# Mutating a nanobody against a polymer-forming cytoskeletal protein

The target is a polymer-forming cytoskeletal protein from Desulfovibrio, possibly a single domain of it.

Target sequence: MISPQTIFVNSNGLHEGTVVVDNDYFDLAGMIHGDVYLKNDSTFIVRGMVVGNVHVDATSRMFVAGTVKGTIFNKGDVEIAGVLDGEMMNIASTVTSSQPDKG

Starting nanobody, numbered sequentially along the chain: QVQLVESGGGLVQAGDSLRLSCAASGRTRGLVILGWFRQALGKEREFVAVINLVRRKTYYTDSVKGRFTISRDNAKNTVYLQMNSLKPEDTAVYYCARARWKFSQTYIEPDEYDYWGQGTQVTVSS

Here is the predicted structure of the unmutated complex.
Amino acid sequence: MISPQTIFVNSNGLHEGTVVVDNDYFDLAGMIHGDVYLKNDSTFIVRGMVVGNVHVDATSRMFVAGTVKGTIFNKGDVEIAGVLDGEMMNIASTVTSSQPDKG
Amino acid sequence: QVQLVESGGGLVQAGDSLRLSCAASGRTRGLVILGWFRQALGKEREFVAVINLVRRKTYYTDSVKGRFTISRDNAKNTVYLQMNSLKPEDTAVYYCARARWKFSQTYIEPDEYDYWGQGTQVTVSS
């Protein structure tokens, strides 16, 4: 499991295994073979490729300029400008800690 | 929490250049939308420039295109505004600000920005 400090995934790097982005920013130029989890107000930019599933929590966001081969489980904010070879499942987030405006 | 501190303002003559700096401190990861605004005396705060690191694009208000350049030094968590060919009309307090990324946003509106610096004065005499 990689902590997302500096993913030294430069323009040609490959990472195998699960990646967790937790209250952080990750701009991927290379490739991940594995699943990705975005948590706690994270931002993930895919310029290269992910082969695996991506889990986007309700507070997080993802921009895909490159390719995702797999399923995106999206509770947050996702834009696909590149290629999704798989499915995006938009899952209503469970609002358990929210204090809705009852205006 | 993030803090933004502008510097580099001053009094210059028309045609001169200045480089403004915006130093970010605190929680600086995820600073991906960083903009400059300015407010002249008696006027509303207006958009000057933004750098969008998600889309790797910069945008400028029309009156500064070709003269101003926004840039970022990742190593120093600092955003710059290089202002060339300054005009008296550029006189204002300049503010650095950051916004969270949301797709389909242009980042030209002040209410899109949630953290602001205290400003640096730029005065351009004729």
């Amino acid at each position: 499991m990689i902590s997302p400090q500096t993913i030294f995934v430069n323009s040609n790097g490959l990472h195998e295994g699960t990646v967790v982005v937790d209250n952080d920013y990750f701009d991927l130029a290379g490739m991940i073979h594995g699943d990705v989890y975005l948590k706690n107000d994270s931002t993930f930019i895919v310029r290269g490729m992910v082969v695996g599933n991506v889990h986007v929590d309700a507070t997080s966001r993802m921009f895909v300029a490159g390719t995702v081969k797999g399923t995106i489980f999206n509770k947050g904010d996702v834009e696909i400008a590149g290629v999704l070879d798989g499915e995006m499942m938009n899952i209503a987030s469970t609002v358990t800690s929210s204090q809705p405006d009852k205006g | 929490q993030v803090q933004l501190v502008e510097s580099g303002g001053g009094l210059v003559q028309a045609g001169d250049s200045l480089r403004l700096s915006c130093a970010a401190s605190g929680r600086t990861r995820g600073l991906v939308i960083l903009g400059w605004f300015r407010q002249a005396l008696g006027k509303e705060r207006e958009f000057v420039a933004v750098i969008n690191l998600v889309r790797r694009k910069t945008y400028y208000t029309d009156s500064v295109k070709g003269r101003f350049t926004i840039s970022r030094d990742n190593a120093k968590n600092t955003v710059y505004l290089q202002m060339n060919s300054l005009k008296p009309e550029d006189t204002a307090v300049y503010y650095c600000a950051r916004a969270r990324w949301k797709f389909s946003q242009t980042y030209i509106e002040p209410d899109e920005y949630d953290y602001w610096g205290q400003g640096t004065q730029v005065t351009v005499s004729s």

All structures and binding effects described here are computed, and none has been measured.

## Variant 1

The nanobody takes R29N in CDR1, R55F in CDR2 and W101Y in CDR3. The starting sequence has no reliable pose, so the old residues have no assignable partners. With these mutations, engagement with the target will likely be impaired. The variant also fails to dock convincingly, leaving the loss unexplained.

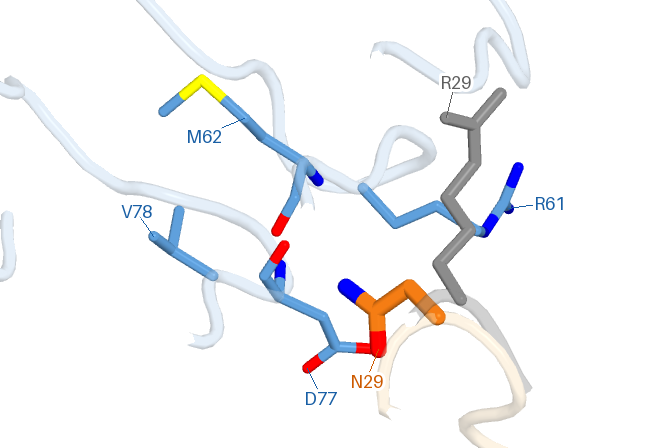
R29N near target R61, M62, D77 and V78, with the old binder laid onto the new pose; old side chains are gray, new ones orange and target residues blue. Throughout, dashed lines are the polar contacts of just the one model drawn; the text counts only contacts that most of the models share.

## Variant 2

R29E reverses a charge in CDR1, again with no known contacts to go on. This binder is predicted to engage the target less tightly than the parent sequence does. Its placement remains uncertain, although an added carboxylate may be unwelcome on a target rich in acidic residues.

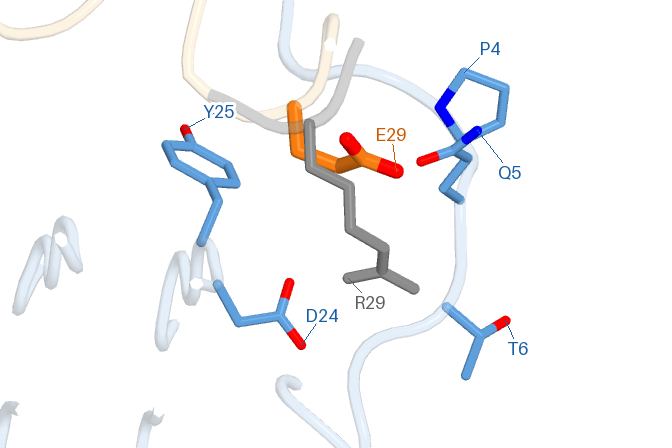
R29E with target P4, Q5, T6, D24 and Y25.

## Variant 3

F103M replaces a CDR3 ring, whose partners are unknown, with a flexible thioether chain. The mutation is expected to raise affinity, and this variant becomes the parent sequence. A credible pose now emerges, with M103 lying against target E79. Methionine can probably adapt to this polar strand more readily than a rigid ring can.

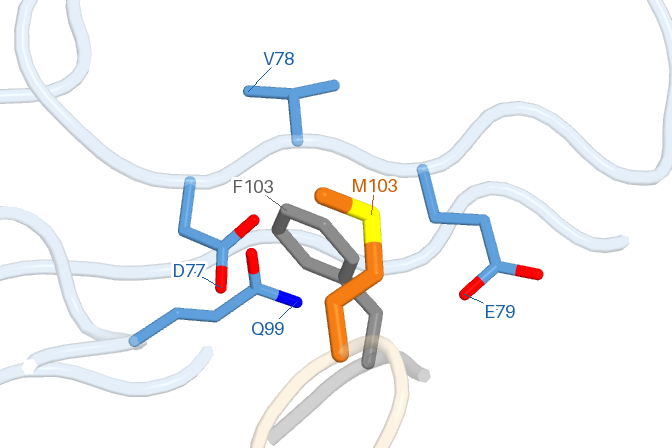
F103M by target D77, V78, E79 and Q99, with the old binder laid onto the new pose.

## Variant 4

K102G removes a CDR3 side chain that has no persistent contact with the target. In the model, it appears to compromise binding. The pose becomes uncertain, which no lost contact explains. Glycine may loosen the loop right beside M103, or the positive charge may matter at a distance.

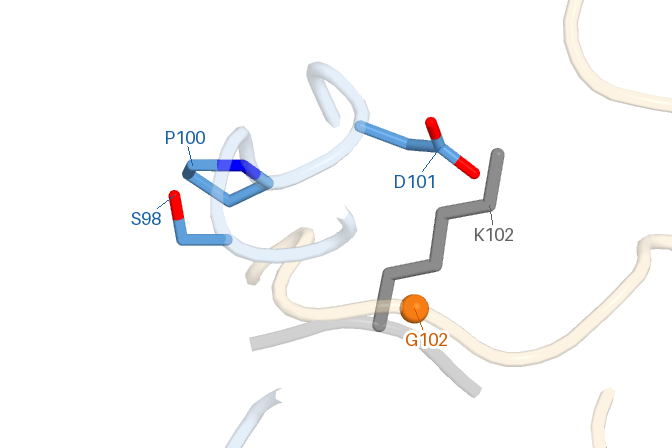
K102G with target S98, P100 and D101.

## Variant 5

This variant combines R29N, G30F and R55K. In the parent sequence, R29 rests on target D24 and forms a salt bridge with it, G30 grazes target Y25, and R55 lies on target F63 while pairing with target E79. If the binder takes on these mutations, engagement will likely suffer. No dependable pose remains. Asparagine cannot keep the ion pair with D24, but the new ring at 30 or the lysine at 55 could also be responsible.

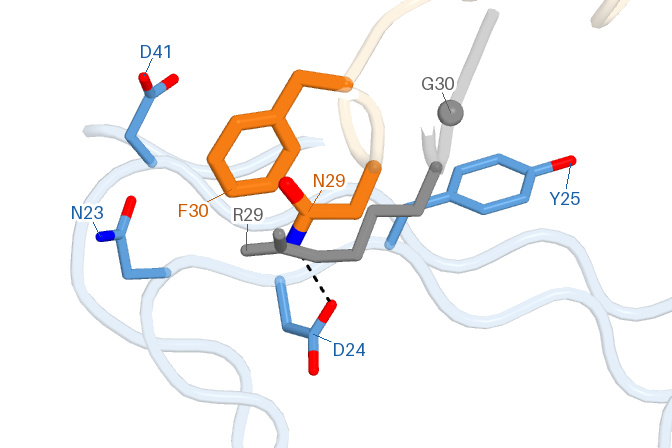
R29N and G30F with target N23, D24, Y25 and D41.

## Variant 6

Next come G30E, R55Y and S104Y. G30 only brushes target Y25, R55 contacts target F63 and E79, and S104 has no regular partner. The binder bearing them is predicted to engage more tightly than the parent sequence, and all three are carried forward.

The pose shifts. E30 now sits against target Y25, while Y55 packs on target F63 and E79, trading the salt bridge to E79 for a hydrogen bond. Y104 makes no lasting contact. Tyrosine plausibly suits a spot where an aromatic ring adjoins a carboxylate, though its contribution is not isolated.

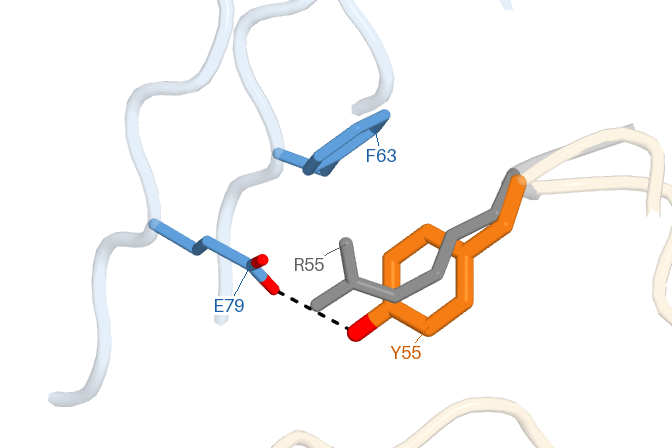
R55Y with target F63 and E79.

## Variant 7

Here the mutations are E30K, V32S and R56L. E30 and V32 both lean on target Y25, and R56 packs against target R47 despite their like charges. The combination is expected to lower affinity sharply. The binder no longer has a well-defined position. Removing a possible repulsion at 56 does not rescue this set, and the contacts cannot tell us which mutation does the damage.

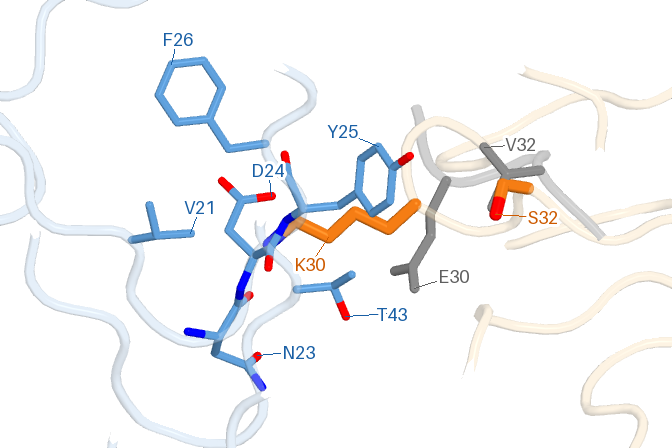
E30K and V32S laid onto the earlier pose, with target V21, N23, D24, Y25, F26 and T43.

## Variant 8

E30K and V32S, at the two positions resting on target Y25, are now joined by L31Y, where the leucine has no consistent contact. In the calculations, this set appears to boost binding, and it becomes the parent sequence.

K30 hydrogen-bonds to target N23, packs on N23 and D24, and forms a salt bridge with target D41. S32 stays against target Y25, which R29 now touches too, while Y31 finds no partner. Lysine seems a natural match for these acidic loops. Since variant 7 shares E30K and V32S, the difference lies in keeping R56, adding Y31, or both.

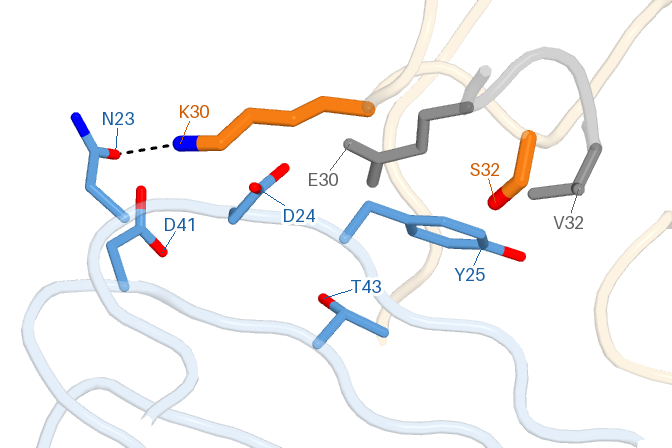
E30K and V32S with target N23, D24, Y25, D41 and T43.

## Variant 9

V54G, M103V and Y104A each shrink a side chain. V54 packs on target I45 and F63, and its backbone hydrogen-bonds to target R47. M103 runs along target D77, V78 and E79, and Y104 just reaches target P100. With these mutations, engagement will likely be severely impaired. The model cannot place the binder reliably, probably because packing is stripped from CDR2 and CDR3 at once.

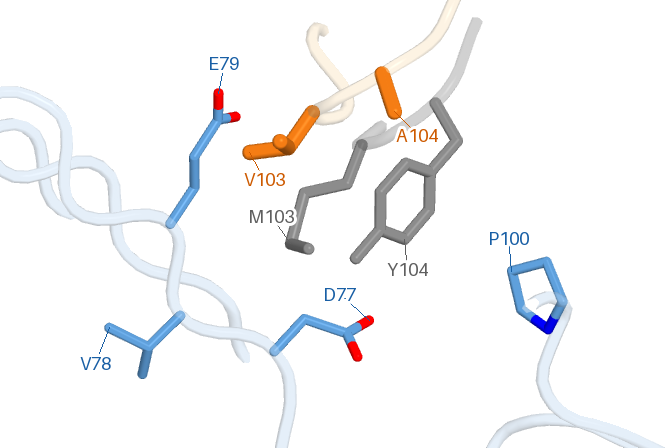
M103V and Y104A laid onto the earlier pose, with target D77, V78, E79 and P100.

## Variant 10

This variant carries R29G, V54I and Y55M. R29 pairs with target D24 and touches target Y25, V54 sits on target I45 and F63, and Y55 contacts target F63 and E79. The resulting binder is predicted to engage far less tightly than the parent sequence. Docking becomes unreliable. Glycine gives up the salt bridge, methionine lacks the hydroxyl for E79, and isoleucine may crowd its site; any of these could contribute.

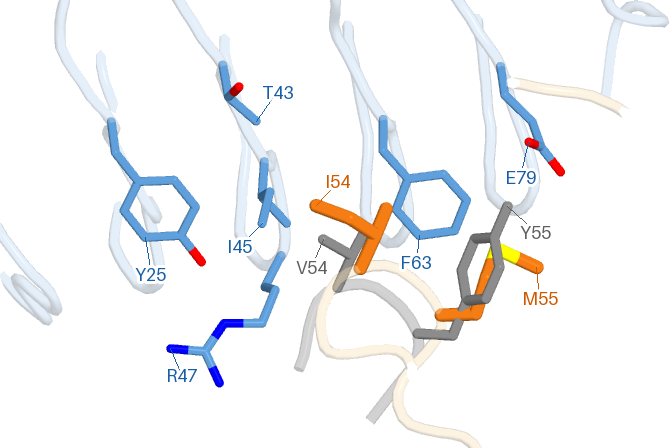
V54I and Y55M with target Y25, T43, I45, R47, F63 and E79.

## Variant 11

K30G, Y55R and M103F restore three starting residues. At present K30 engages target N23, D24 and D41, Y55 meets target F63 and E79, and M103 covers target D77 to E79. The reversions are expected to lower affinity greatly, and they leave no trustworthy pose. Position 103 is consistent with variant 3, but all three loops change together, so the blame cannot be divided.

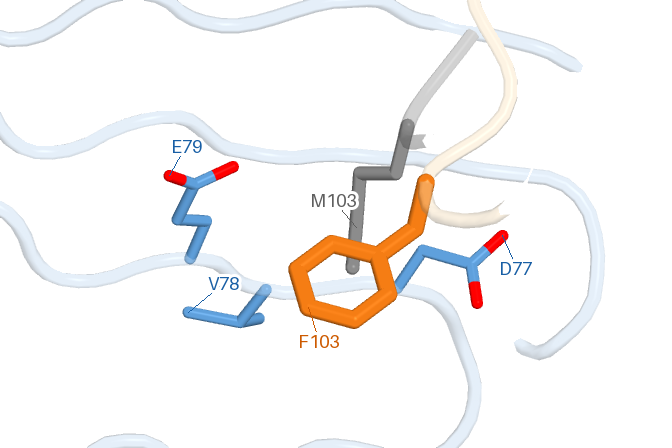
M103F with target D77, V78 and E79.

## Variant 12

V54L alone alters the residue that packs on target I45 and F63 and bonds through its backbone to target R47. In the model, it appears to compromise binding badly, and the defined pose is lost. Leucine is also hydrophobic, so shape is the likely issue. Compact, β-branched valine may fit the patch while keeping the main chain within reach of R47. The variants containing glycine or isoleucine here are compatible with such a close fit.

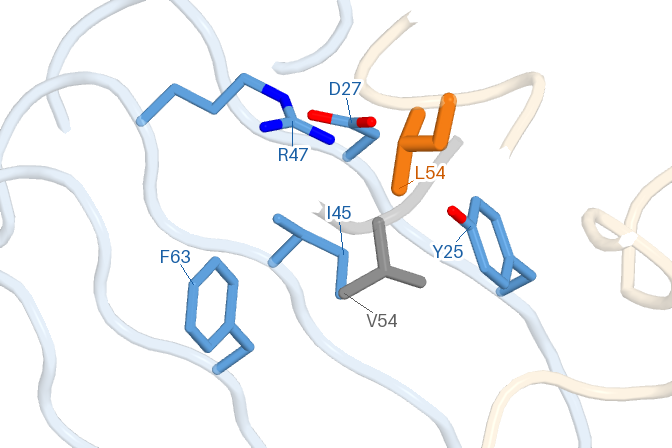
V54L laid onto the earlier pose, with target Y25, D27, I45, R47 and F63.

## Variant 13

K30G, now on its own, removes the side chain that reaches target N23, D24 and D41. If the binder takes it on, engagement will likely be greatly impaired. No convincing pose survives. Glycine was compatible with docking in variant 3, but the present arrangement seems to depend on the lysine's reach and polar contacts. This mutation could by itself account for variant 11.

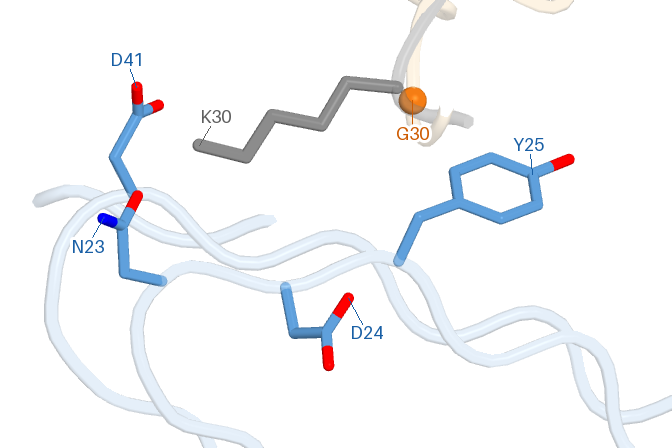
K30G laid onto the earlier pose, with target N23, D24, Y25 and D41.

## Variant 14

I108P changes a CDR3 residue with no stable target contact. The binder bearing it is predicted to engage far more tightly than the parent sequence, and it takes over that role.

P108 has no direct partner either, but W101 gains a backbone hydrogen bond to target R61, and Y104 gains one to target E79. Meanwhile, R29 stops packing on target Y25, M103 leaves target V78, and R100 loses its hydrogen bond to the backbone of target D41. Proline restricts the main chain, so it probably favors a CDR3 shape that lines up with the target's strands.

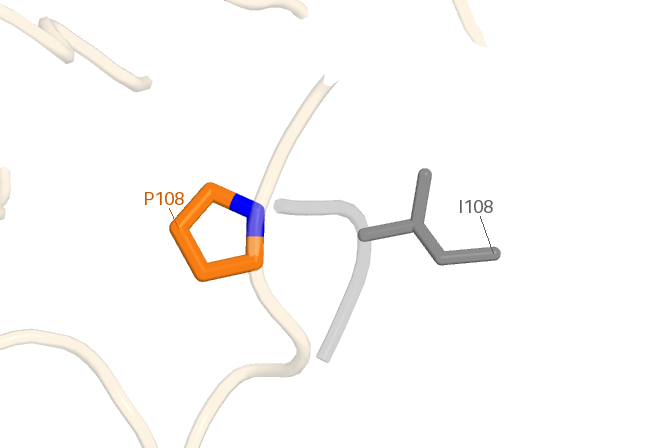
I108P, with the old binder laid onto the new pose and no target residue close enough to draw.

## Variant 15

The mutations are R27F, K30R and Y104L. R27 hydrogen-bonds to the backbone of target N23, and K30 engages target N23, D24 and D41. Y104 packs on target E79 and D101, besides making its backbone bond. The set is expected to lower affinity steeply, and the binder's placement becomes doubtful. Phenylalanine cannot replace the hydrogen bond from R27, arginine may fit the lysine's site poorly, and leucine offers less surface, but these effects are not separated.

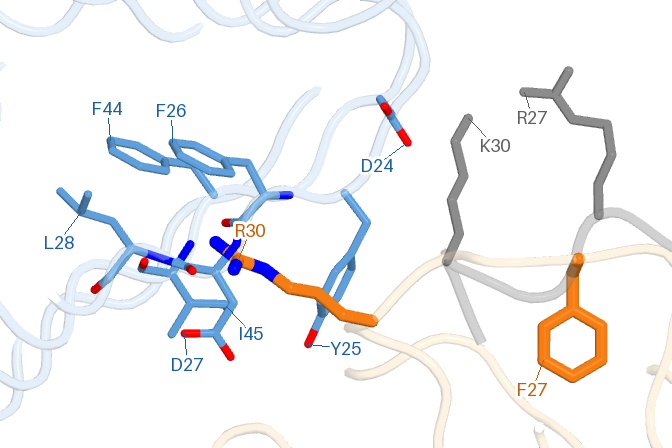
K30R and R27F laid onto the earlier pose, with target D24, Y25, F26, D27, L28, F44 and I45.

## Variant 16

M103R puts a positive charge where methionine rests on target D77. In the calculations, it appears to compromise binding. R103 keeps the packing and even adds a salt bridge to D77, so the contacts do not explain the decline. An exposed ion pair may not repay the cost of partly desolvating its charges.

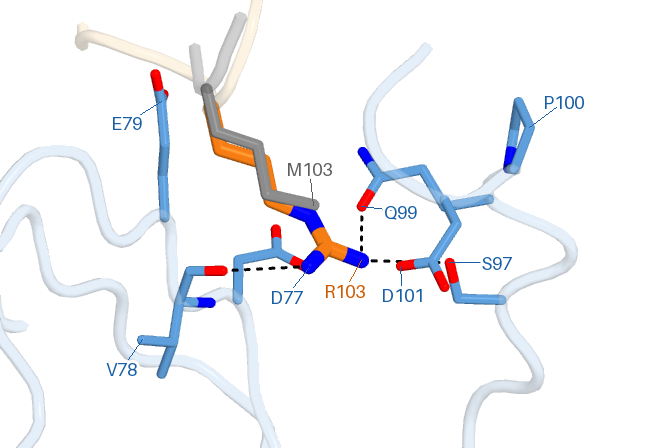
M103R with target D77, V78, E79, S97, Q99, P100 and D101.

## Variant 17

This variant combines Y55R, R56L and Y104R. Both tyrosines pack on target E79, with Y55 also on target F63 and Y104 on target D101, while R56 lies against target R47. With these mutations, engagement will likely be much weaker.

The pose moves. R55 forms a salt bridge with target E79 but does not pack on F63, and R104 retains only the backbone bond to E79. L56 still touches target R47, and M103 regains target V78. The likeliest reading is that added charge fails to make up for the lost aromatic packing.

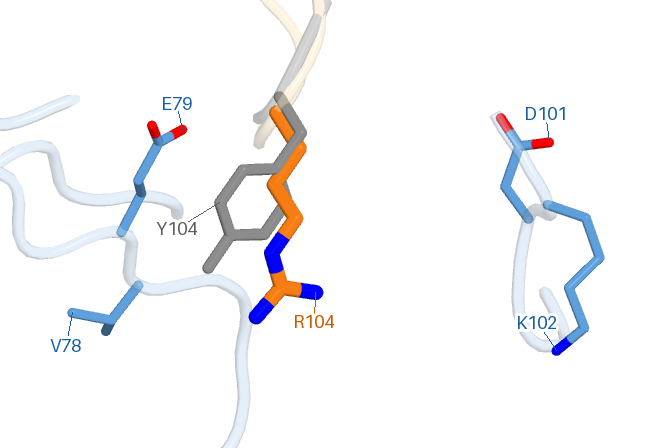
Y104R with target V78, E79, D101 and K102.

## Variant 18

L53I, Y55F and R100S are made together. The L53 backbone hydrogen-bonds to target R47, the Y55 side chain does so to target E79, and R100 pairs with target D41 while lying near the like-charged target R61. This binder is predicted to engage far less tightly than the parent sequence, and it has no secure pose. Losing the tyrosine hydroxyl or the salt bridge could explain this, as could β-branching at 53 disturbing the backbone.

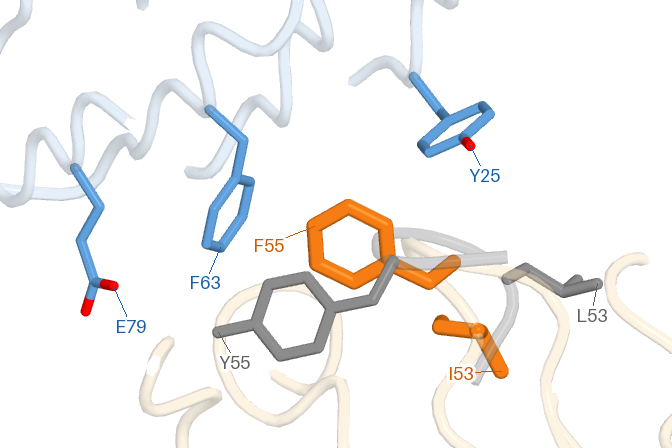
Y55F and L53I with target Y25, F63 and E79.

## Variant 19

R56D reverses the charge of the residue lying against target R47. It is expected to lower affinity drastically. Although aspartate might have paired with R47, the model finds no reliable pose. Arginines can stack despite their charge, and a short aspartate may lose that packing while being repelled by nearby target D27. Both variants containing the shorter, neutral L56 are also predicted to bind poorly, though they carry other mutations.

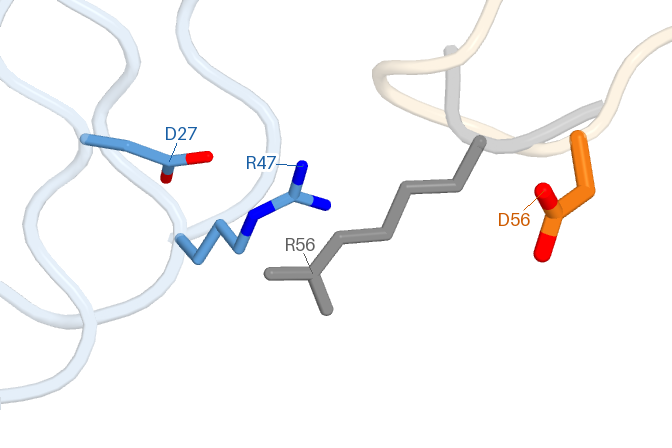
R56D with target D27 and R47.

## The final design and what the target favors

The best design is variant 14, which differs from the start by G30K, L31Y, V32S, R55Y, F103M, S104Y and I108P. It has a confidently modelled interface and is predicted to bind far better than the starting nanobody.

Final sequence: QVQLVESGGGLVQAGDSLRLSCAASGRTRKYSILGWFRQALGKEREFVAVINLVYRKTYYTDSVKGRFTISRDNAKNTVYLQMNSLKPEDTAVYYCARARWKMYQTYPEPDEYDYWGQGTQVTVSS

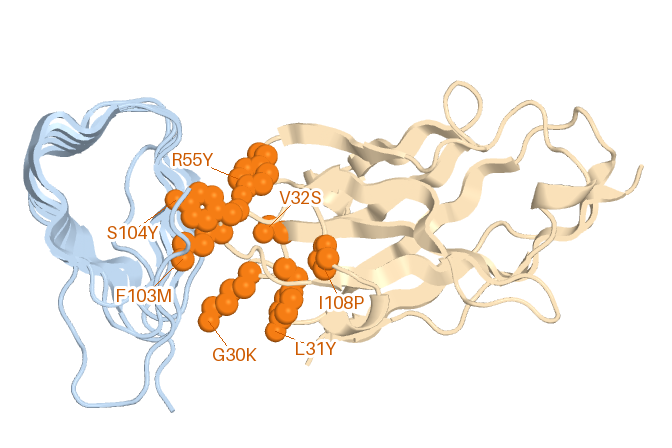
The final complex, with the target pale blue, the binder pale orange and side chains that differ from the start as orange spheres.

In CDR1, the predictions favor long, positive side chains facing the target's acidic loops. K30 is the best supported, contacting target N23, D24 and D41. R27 bonds to the backbone of target N23 and R29 pairs with target D24, while R100 from CDR3 also pairs with D41. The small S32 rests on target Y25.

In CDR2, they favor a compact valine at 54 on target I45 and F63, with the backbone at 53 and 54 bonded to target R47. Tyrosine at 55 offers a ring to target F63 and a hydroxyl to target E79, and arginine at 56 is preferred despite neighboring R47.

In CDR3, they favor W101 spread over target R61, M62, F63 and E79, a flexible, neutral methionine at 103 on target D77, and Y104 on target E79 and D101. Proline at 108 seems to support the loop's backbone hydrogen bonds without contacting the target itself.

The predictions argue against glycine at 30 or 102, leucine at 54, and stripping the aromatic rings from 55 and 104 together. They also caution against choosing residues by charge pairing alone, since both M103R and R56D look complementary yet lower the predicted affinity.